User: A tryptophan on a helix stands out in this site, beside a patch of hydrophobic strand residues. The target is an archaeal DUF4258 domain-containing protein, and the binder is an antibody Fv.

Target: MIINEVSIRNPIKKKLRFKHGINEEEINEVLLNNKPIFKKSRGLYLSIGFKQKYLTIIFSYDKINKMANIITAYPSSKWQINLYKEMKK

Starting Fv: VH: QVQLQQSGAELVKPGASVKISCKASGVSYKFYLMNWVKQRPGKGLEWIGQIMPSFGITNYNGKFKGKATLTADKSSSTAYMQLSSLSSEDSAVYFCARAEAGAYTQKMIYWGQGTSVTVSS VL: DIQMTQTTSSLSASLGDRVTISCRASQDIGKSLNWYQQKPDGTVKLLIYYTSKLQSGVPSRFSGSGSGTDYSLTISNLEQEDIATYFCQQDYGAVPTFGGGTKLEIK

The two are predicted to dock like this:
């Protein structure tokens, strides 16, 4: 999967920052630069990647613009970190 | 807000399989984890595993791999647990318990009423 | 797996008392500790999550504290409806585990 751009609507940005302590730069770094893993289901993607911490990011994907439209993100749980490590083998 | 209704009690013979259902009703966040928990009479609670229905991702307690199989039907908001090769050790009350993804912890907020499984010889 | 120990399996107290239930983890769990109440009819309810955060709809007489390996649940001004078994549970590790439970009875 190729992601050229990340889009986060303002209400979601506020929620992620105040509820989870996650800013847009962290999401961009994970999705654009840090080779996350992906799981797909019915037009949605769940990704797990590492910056300074493991993040789980759920997004819809615009194939035409190669854009990830962020739905939510949060610090990954231990089992999600283990899933990431297993899929990277 | 969310209510979990489990299928009724099961009386089964050793070696058989059973499938327990857990149906959610009410307004719910679609990125949730359905957990399953075993309680033997007078015993504590054991976590069996969880499924994230939106993505079909499962995570099992290694103790229950090969014993329990977790599935979900998103269209009916129902999660299932199948227990195979039943023995007397499998006689217990089984709970489904729902956690929301993205919370501080994966806390189990909503619990089903429990399903009693009795394996008779 | 992370072992959770509740050394007190049964506890008797009077109405209006302040009761503390202890829970110890086999390793540092970073405050990823939840408390559940199981009523005599078998119904289970989340009380406290992340050590000290009160779940919505839970009376404020319930409180939690702790860090590292040592955690506690405190019930102030004990009421008849608080007759139950109380379980701690960690969700720090890949496999959530529960304490053995502390049954609270009112004399």

How should I read the results?

Reply: Every structure and outcome is computed, and none has been checked by experiment. Numbering is sequential along each chain. Each mutant is compared with the baseline, the best design so far.

User: With heavy-chain K to R at position 30 and F to Y at position 31, does the Fv hold the target more tightly?

Reply: Seemingly not; its predicted grip loosens sharply, and no reliable pose emerges. Heavy-chain K30 only grazes target L44, while F31 rests against target L44, I58 and I71. A hydroxyl may suit that greasy patch poorly, but the two mutations cannot be separated.

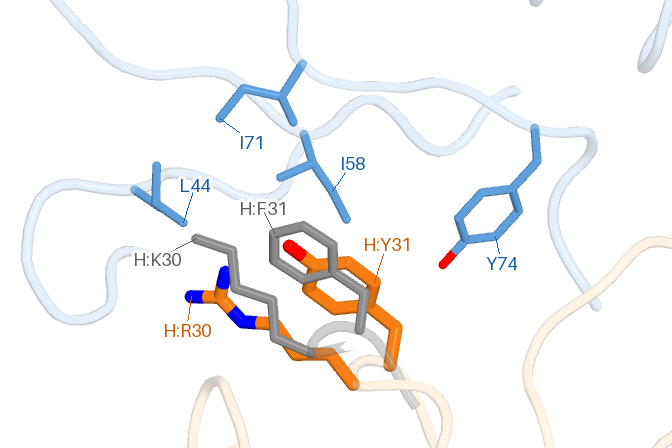
Heavy-chain K30R and F31Y near target L44, I58 and I71, with old side chains gray, new ones orange and target residues blue. Dashes in these pictures mark polar contacts in a single prediction; only those that persist from model to model count as bonds in the text.

User: After heavy-chain Y to F at position 29, how well does it bind?

Reply: Probably about as well as before. The tyrosine just brushes target T72 and phenylalanine makes no lasting contact, so the hydroxyl seems to add little here.

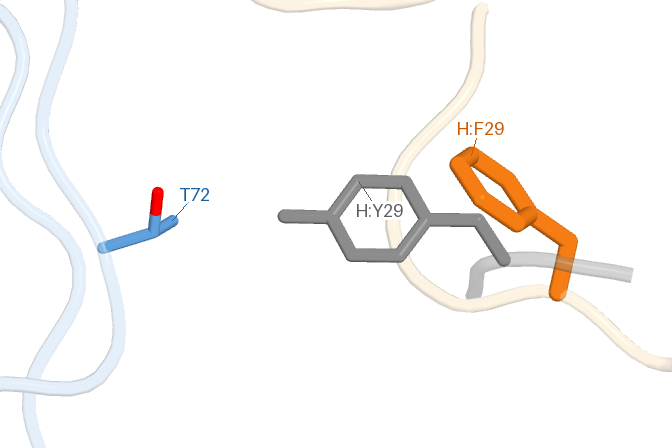
Heavy-chain Y29F near target T72.

User: Does heavy-chain F to D at position 31 impair binding?

Reply: Yes, predicted binding is severely impaired, with no dependable pose. Replacing the ring with a short, charged group presumably forfeits the hydrophobic packing against target L44, I58 and I71.

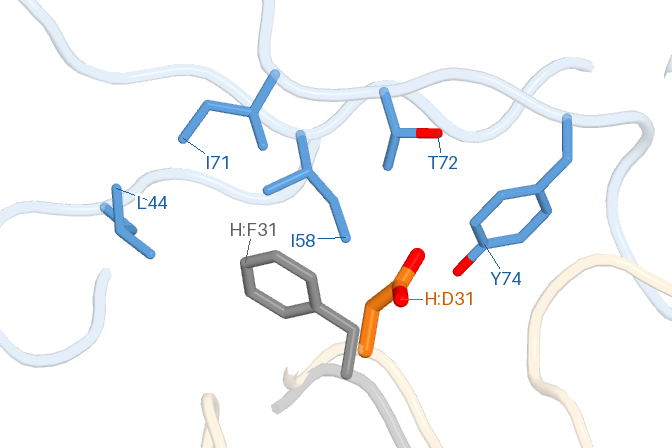
Heavy-chain F31D near target L44, I58 and I71.

User: Do heavy-chain S to Y at position 54 and I to L at position 57 tighten the hold?

Reply: Seemingly yes, and this mutant becomes the baseline on its predicted gain. Heavy-chain Y54 keeps serine's backbone hydrogen bond to target S41, adds packing against S41, R42 and L44, and hydrogen-bonds to the R42 backbone. Heavy-chain L57 meets target K39, L46 and W79 as isoleucine does, and heavy-chain F55 now reaches K39 too. The broader coverage may help, though neither mutation is tested alone.

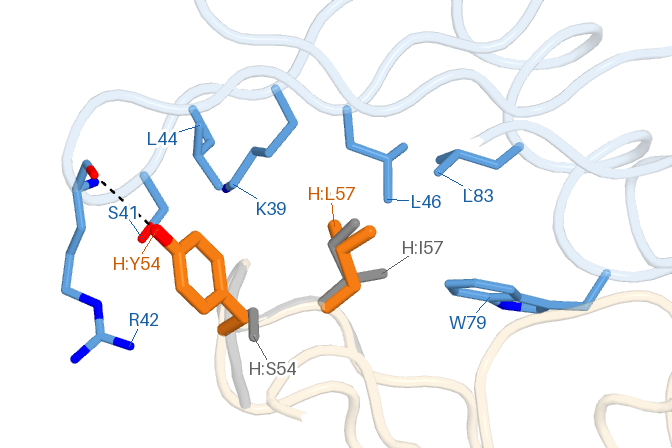
Heavy-chain S54Y and I57L near target K39, S41, R42, L44, L46 and W79.

User: How does it bind after heavy-chain Y to W at position 54?

Reply: Probably much as before, so tyrosine stays. Tryptophan still lies against target R42 and L44, and hydrogen-bonds to the backbone of S41 instead of R42. The larger ring apparently offers nothing extra.

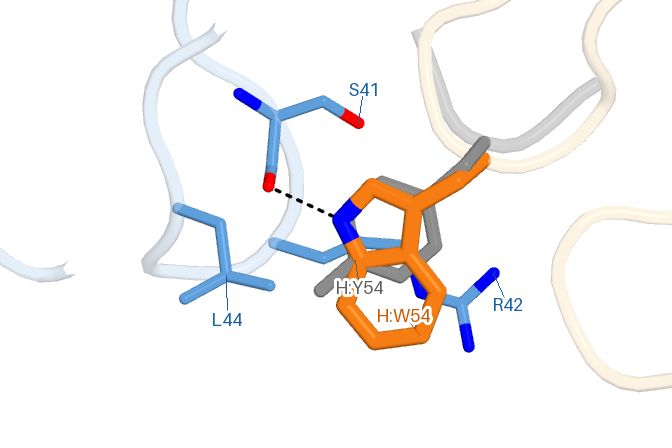
Heavy-chain Y54W near target S41, R42 and L44.

User: Does heavy-chain F to I at position 55 harm binding?

Reply: Yes, badly, in the prediction, and the pose becomes uncertain. The phenylalanine nestles among target K39, S41, L44, Y45, L46 and I58. Isoleucine is also hydrophobic, but probably cannot fill that space as a flat ring does.

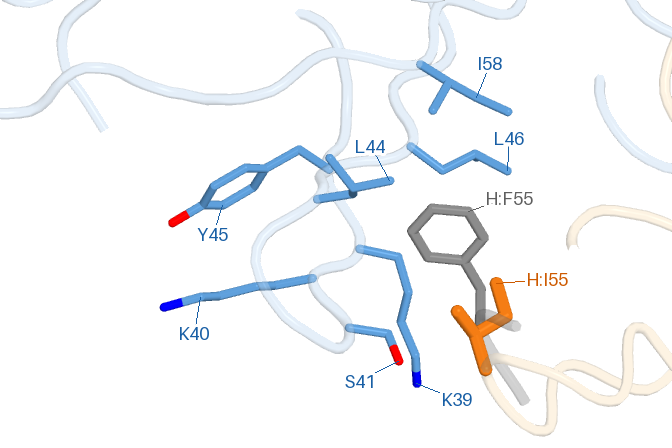
Heavy-chain F55I, overlaid on the baseline pose, near target K39, S41, L44, Y45, L46 and I58.

User: Does the mutant with heavy-chain G to W at position 102 grip more tightly?

Reply: Seemingly not; the modelled grip is far looser, without a trustworthy pose. The glycine lightly touches target Y74 and P75. There may be no room for a large ring, or the CDR-H3 loop may need glycine's flexibility.

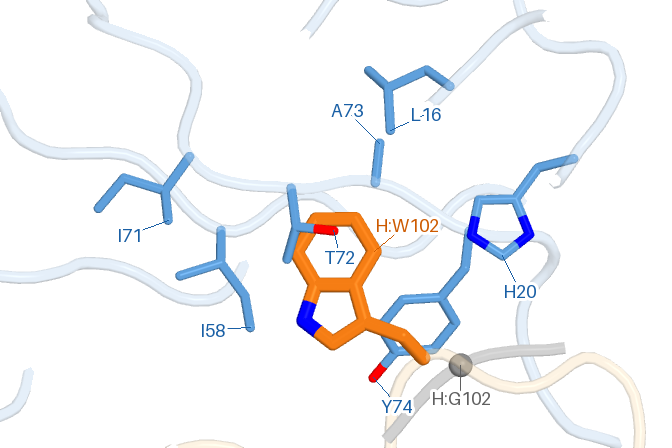
Heavy-chain G102W, overlaid on the baseline pose, near target H20, T72, A73 and Y74.

User: After heavy-chain Y to I at position 54, how well does it bind?

Reply: Probably about equally well, and the baseline stands. Isoleucine keeps the backbone bond to target S41 and the packing on L44, but gives up the R42 contacts, while heavy-chain F55 loses target K39. Hydrophobic cover over L44 may be enough.

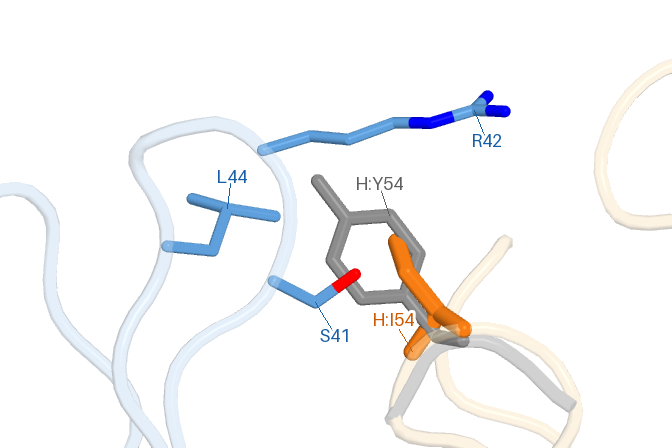
Heavy-chain Y54I near target S41, R42 and L44.

User: Does heavy-chain L to D at position 33 impair binding?

Reply: No, it improves predicted binding and is carried forward. The leucine, which meets target W79 in the starting design, has no consistent contact in this baseline, and aspartate only skims W79. The contacts do not explain the gain.

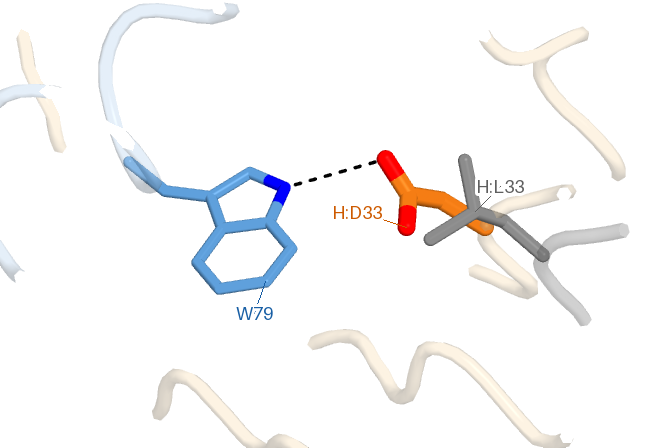
Heavy-chain L33D near target W79.

User: Does light-chain A to R at position 94 give a firmer hold?

Reply: Seemingly not; the predicted grip stays similar, so alanine remains. Arginine leans on target N82, which alanine hardly reaches, but that extra contact appears to be worth little.

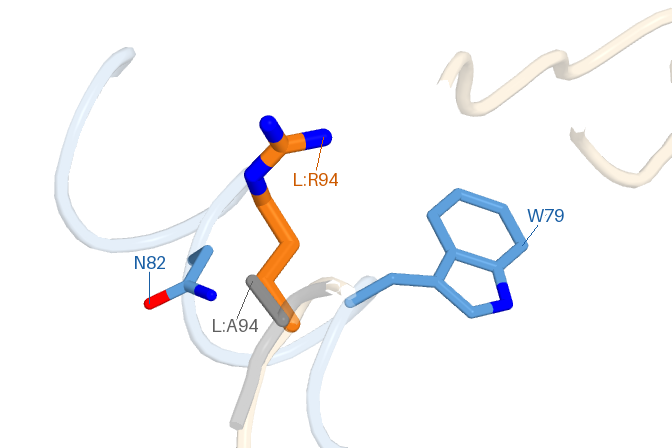
Light-chain A94R near target W79 and N82.

User: How well does it bind with heavy-chain Y to D at position 54 and light-chain A to K at position 94?

Reply: Probably less well than before. Aspartate retains only the backbone bond to target S41, while lysine settles against target N82. Since arginine at light-chain 94 changes little, the lost tyrosine packing is the likelier cause, though it is not isolated.

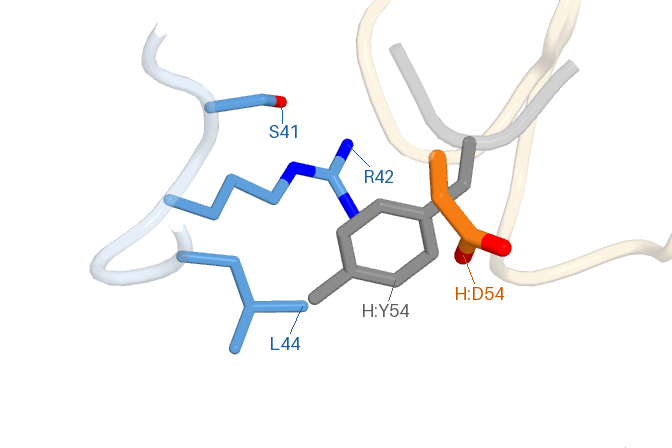
Heavy-chain Y54D near target S41, R42 and L44.

User: Does heavy-chain Y to H at position 54 weaken binding?

Reply: Yes, binding is predicted to weaken. Histidine still packs against target R42 and L44 and hydrogen-bonds with S41 and R42, so the contacts alone give no clear reason. Given that tryptophan and isoleucine are tolerated, histidine may be too polar.

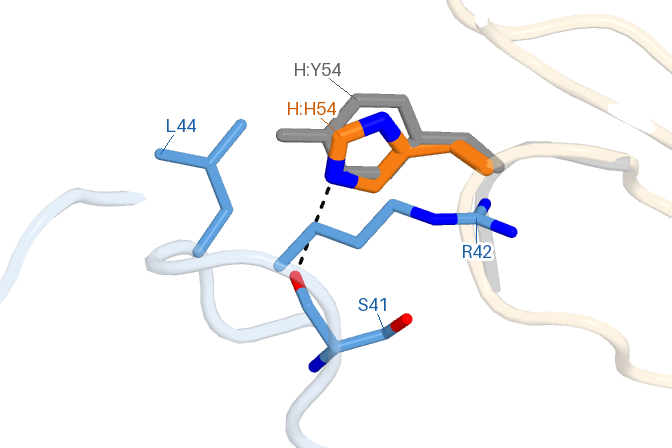
Heavy-chain Y54H near target S41, R42 and L44.

User: Do heavy-chain Y to W at position 29 and L to S at position 57 strengthen the grip?

Reply: Seemingly not; the computed grip is much weaker. In this baseline heavy-chain Y29 hydrogen-bonds to target T72, a contact tryptophan loses, and heavy-chain F31 slips off T72 too. Serine keeps target W79 but drops leucine's contacts with K39 and L46. Heavy-chain Y54 gains a bond to the target S41 backbone, which apparently cannot compensate. Either mutation could be responsible.

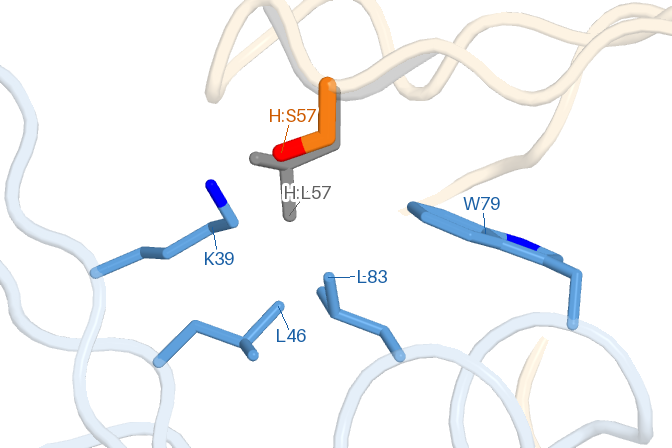
Heavy-chain L57S near target K39, L46, W79 and L83.

User: After light-chain D to G at position 91, how well does it bind?

Reply: Probably better than before, making this the new baseline. Neither residue has a stable target contact, so the effect looks indirect. Light-chain A94 now packs against target K78 and W79, and heavy-chain L57 reaches target L83, although heavy-chain F31 loses target T72. Glycine may let CDR-L3 settle closer to the helix.

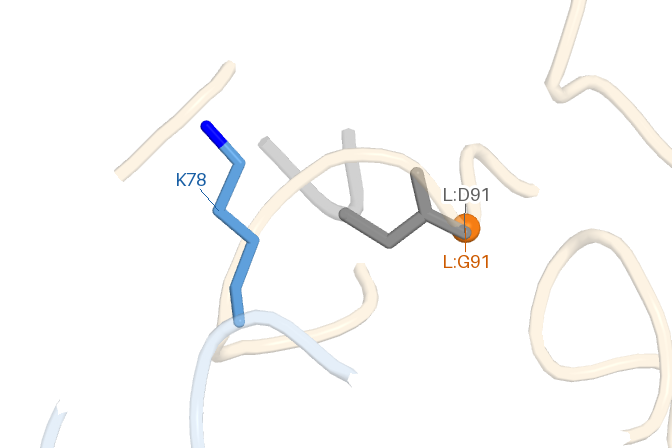
Light-chain D91G near target K78.

User: Does heavy-chain A to R at position 101 impair binding?

Reply: Yes, predicted binding suffers. Arginine keeps alanine's packing on target Y74 and adds a hydrogen bond to it, but heavy-chain F55 loses target K39 and heavy-chain L57 loses target L83. The long side chain may nudge the Fv out of position.

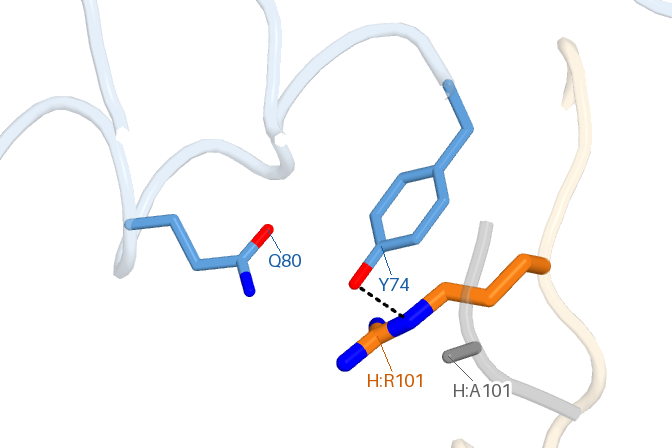
Heavy-chain A101R near target Y74 and Q80.

User: With heavy-chain F to L at position 55, is the hold tighter?

Reply: Seemingly not; it is predicted to be far looser, with no credible pose. Like isoleucine, leucine seems unable to replace the ring among target L44, Y45, L46 and I58, suggesting that shape matters as well as hydrophobicity.

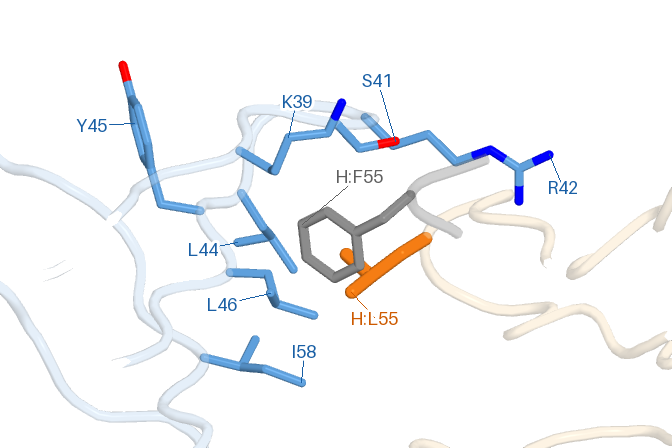
Heavy-chain F55L near target K39, S41, L44, Y45, L46 and I58.

User: How does it bind after heavy-chain Y to Q at position 54 and F to T at position 55?

Reply: Probably far less well, and no pose can be trusted. Both rings covering the target surface around S41 and L44 give way to polar groups. The other heavy-chain 55 mutants suggest that losing phenylalanine could suffice, but glutamine's share is unknown.

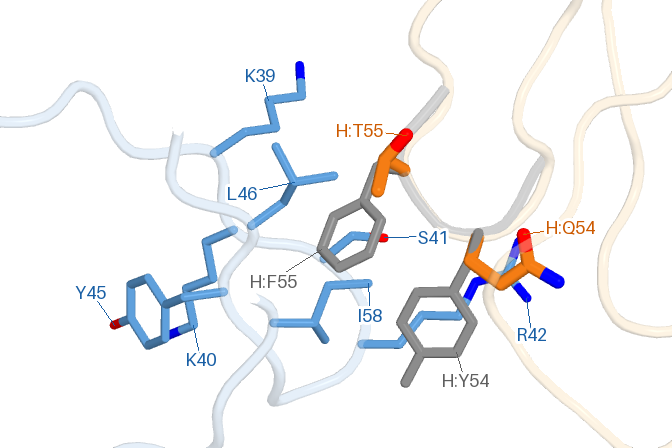
Heavy-chain Y54Q and F55T, overlaid on the baseline pose, near target S41, R42, Y45, L46 and I58.

User: Do heavy-chain Q to Y at position 50 and G to F at position 102 impair binding?

Reply: Yes, predicted binding falls steeply and the pose is unresolved. The glutamine rests on target W79, and the glycine grazes target H20 and Y74. Crowding at heavy-chain 102 would fit the tryptophan result, though the new tyrosine may contribute.

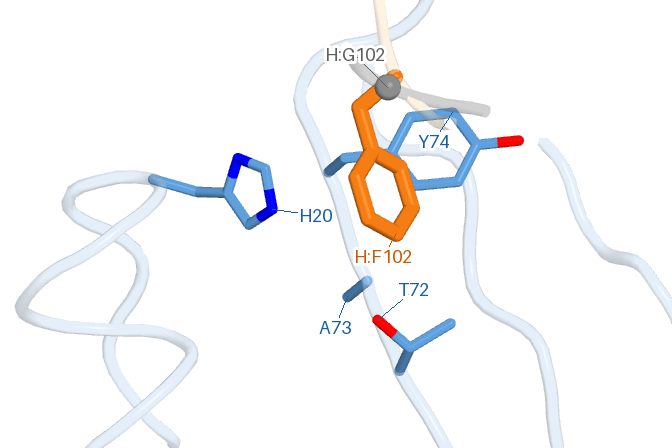
Heavy-chain G102F, overlaid on the baseline pose, near target H20, T72, A73 and Y74.

User: Which design comes out best?

Reply: The one combining heavy-chain D33, Y54 and L57 with light-chain G91. It is predicted to bind far better than the start, with a confidently modelled interface.

Final Fv: VH: QVQLQQSGAELVKPGASVKISCKASGVSYKFYDMNWVKQRPGKGLEWIGQIMPYFGLTNYNGKFKGKATLTADKSSSTAYMQLSSLSSEDSAVYFCARAEAGAYTQKMIYWGQGTSVTVSS VL: DIQMTQTTSSLSASLGDRVTISCRASQDIGKSLNWYQQKPDGTVKLLIYYTSKLQSGVPSRFSGSGSGTDYSLTISNLEQEDIATYFCQQGYGAVPTFGGGTKLEIK

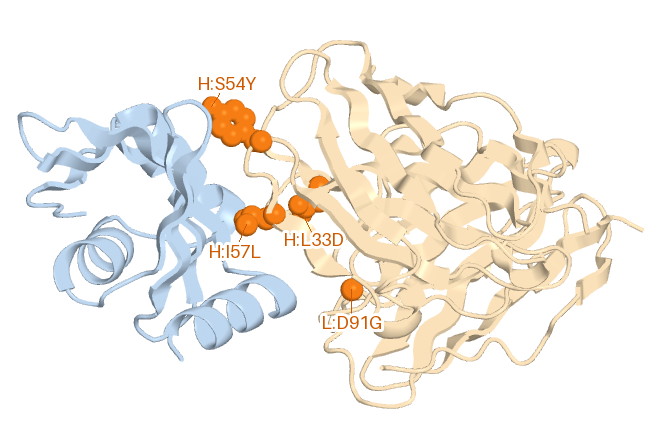
The final complex, with the target pale blue, the binder pale orange and side chains that differ from the start as orange spheres.

User: What does this target want from a binder?

Reply: The predictions favor phenylalanines at heavy-chain 31 and 55, covering the hydrophobic strand patch of target L44, L46, I58 and I71. Heavy-chain 54 suits a sizeable hydrophobic side chain against target L44, whether tyrosine, tryptophan or isoleucine. Leucine at heavy-chain 57 links that patch to target W79, which heavy-chain Q50 and N59 and light-chain A94 also touch. Near target Y74, small residues are favored at heavy-chain 101 and 102. Aspartate at heavy-chain 33 and glycine at light-chain 91 help, perhaps indirectly.

The predictions argue against charge at heavy-chain 31, aliphatic replacements at 55, histidine and probably aspartate at 54, and bulk at 101 or 102, even where a mutation adds a hydrogen bond.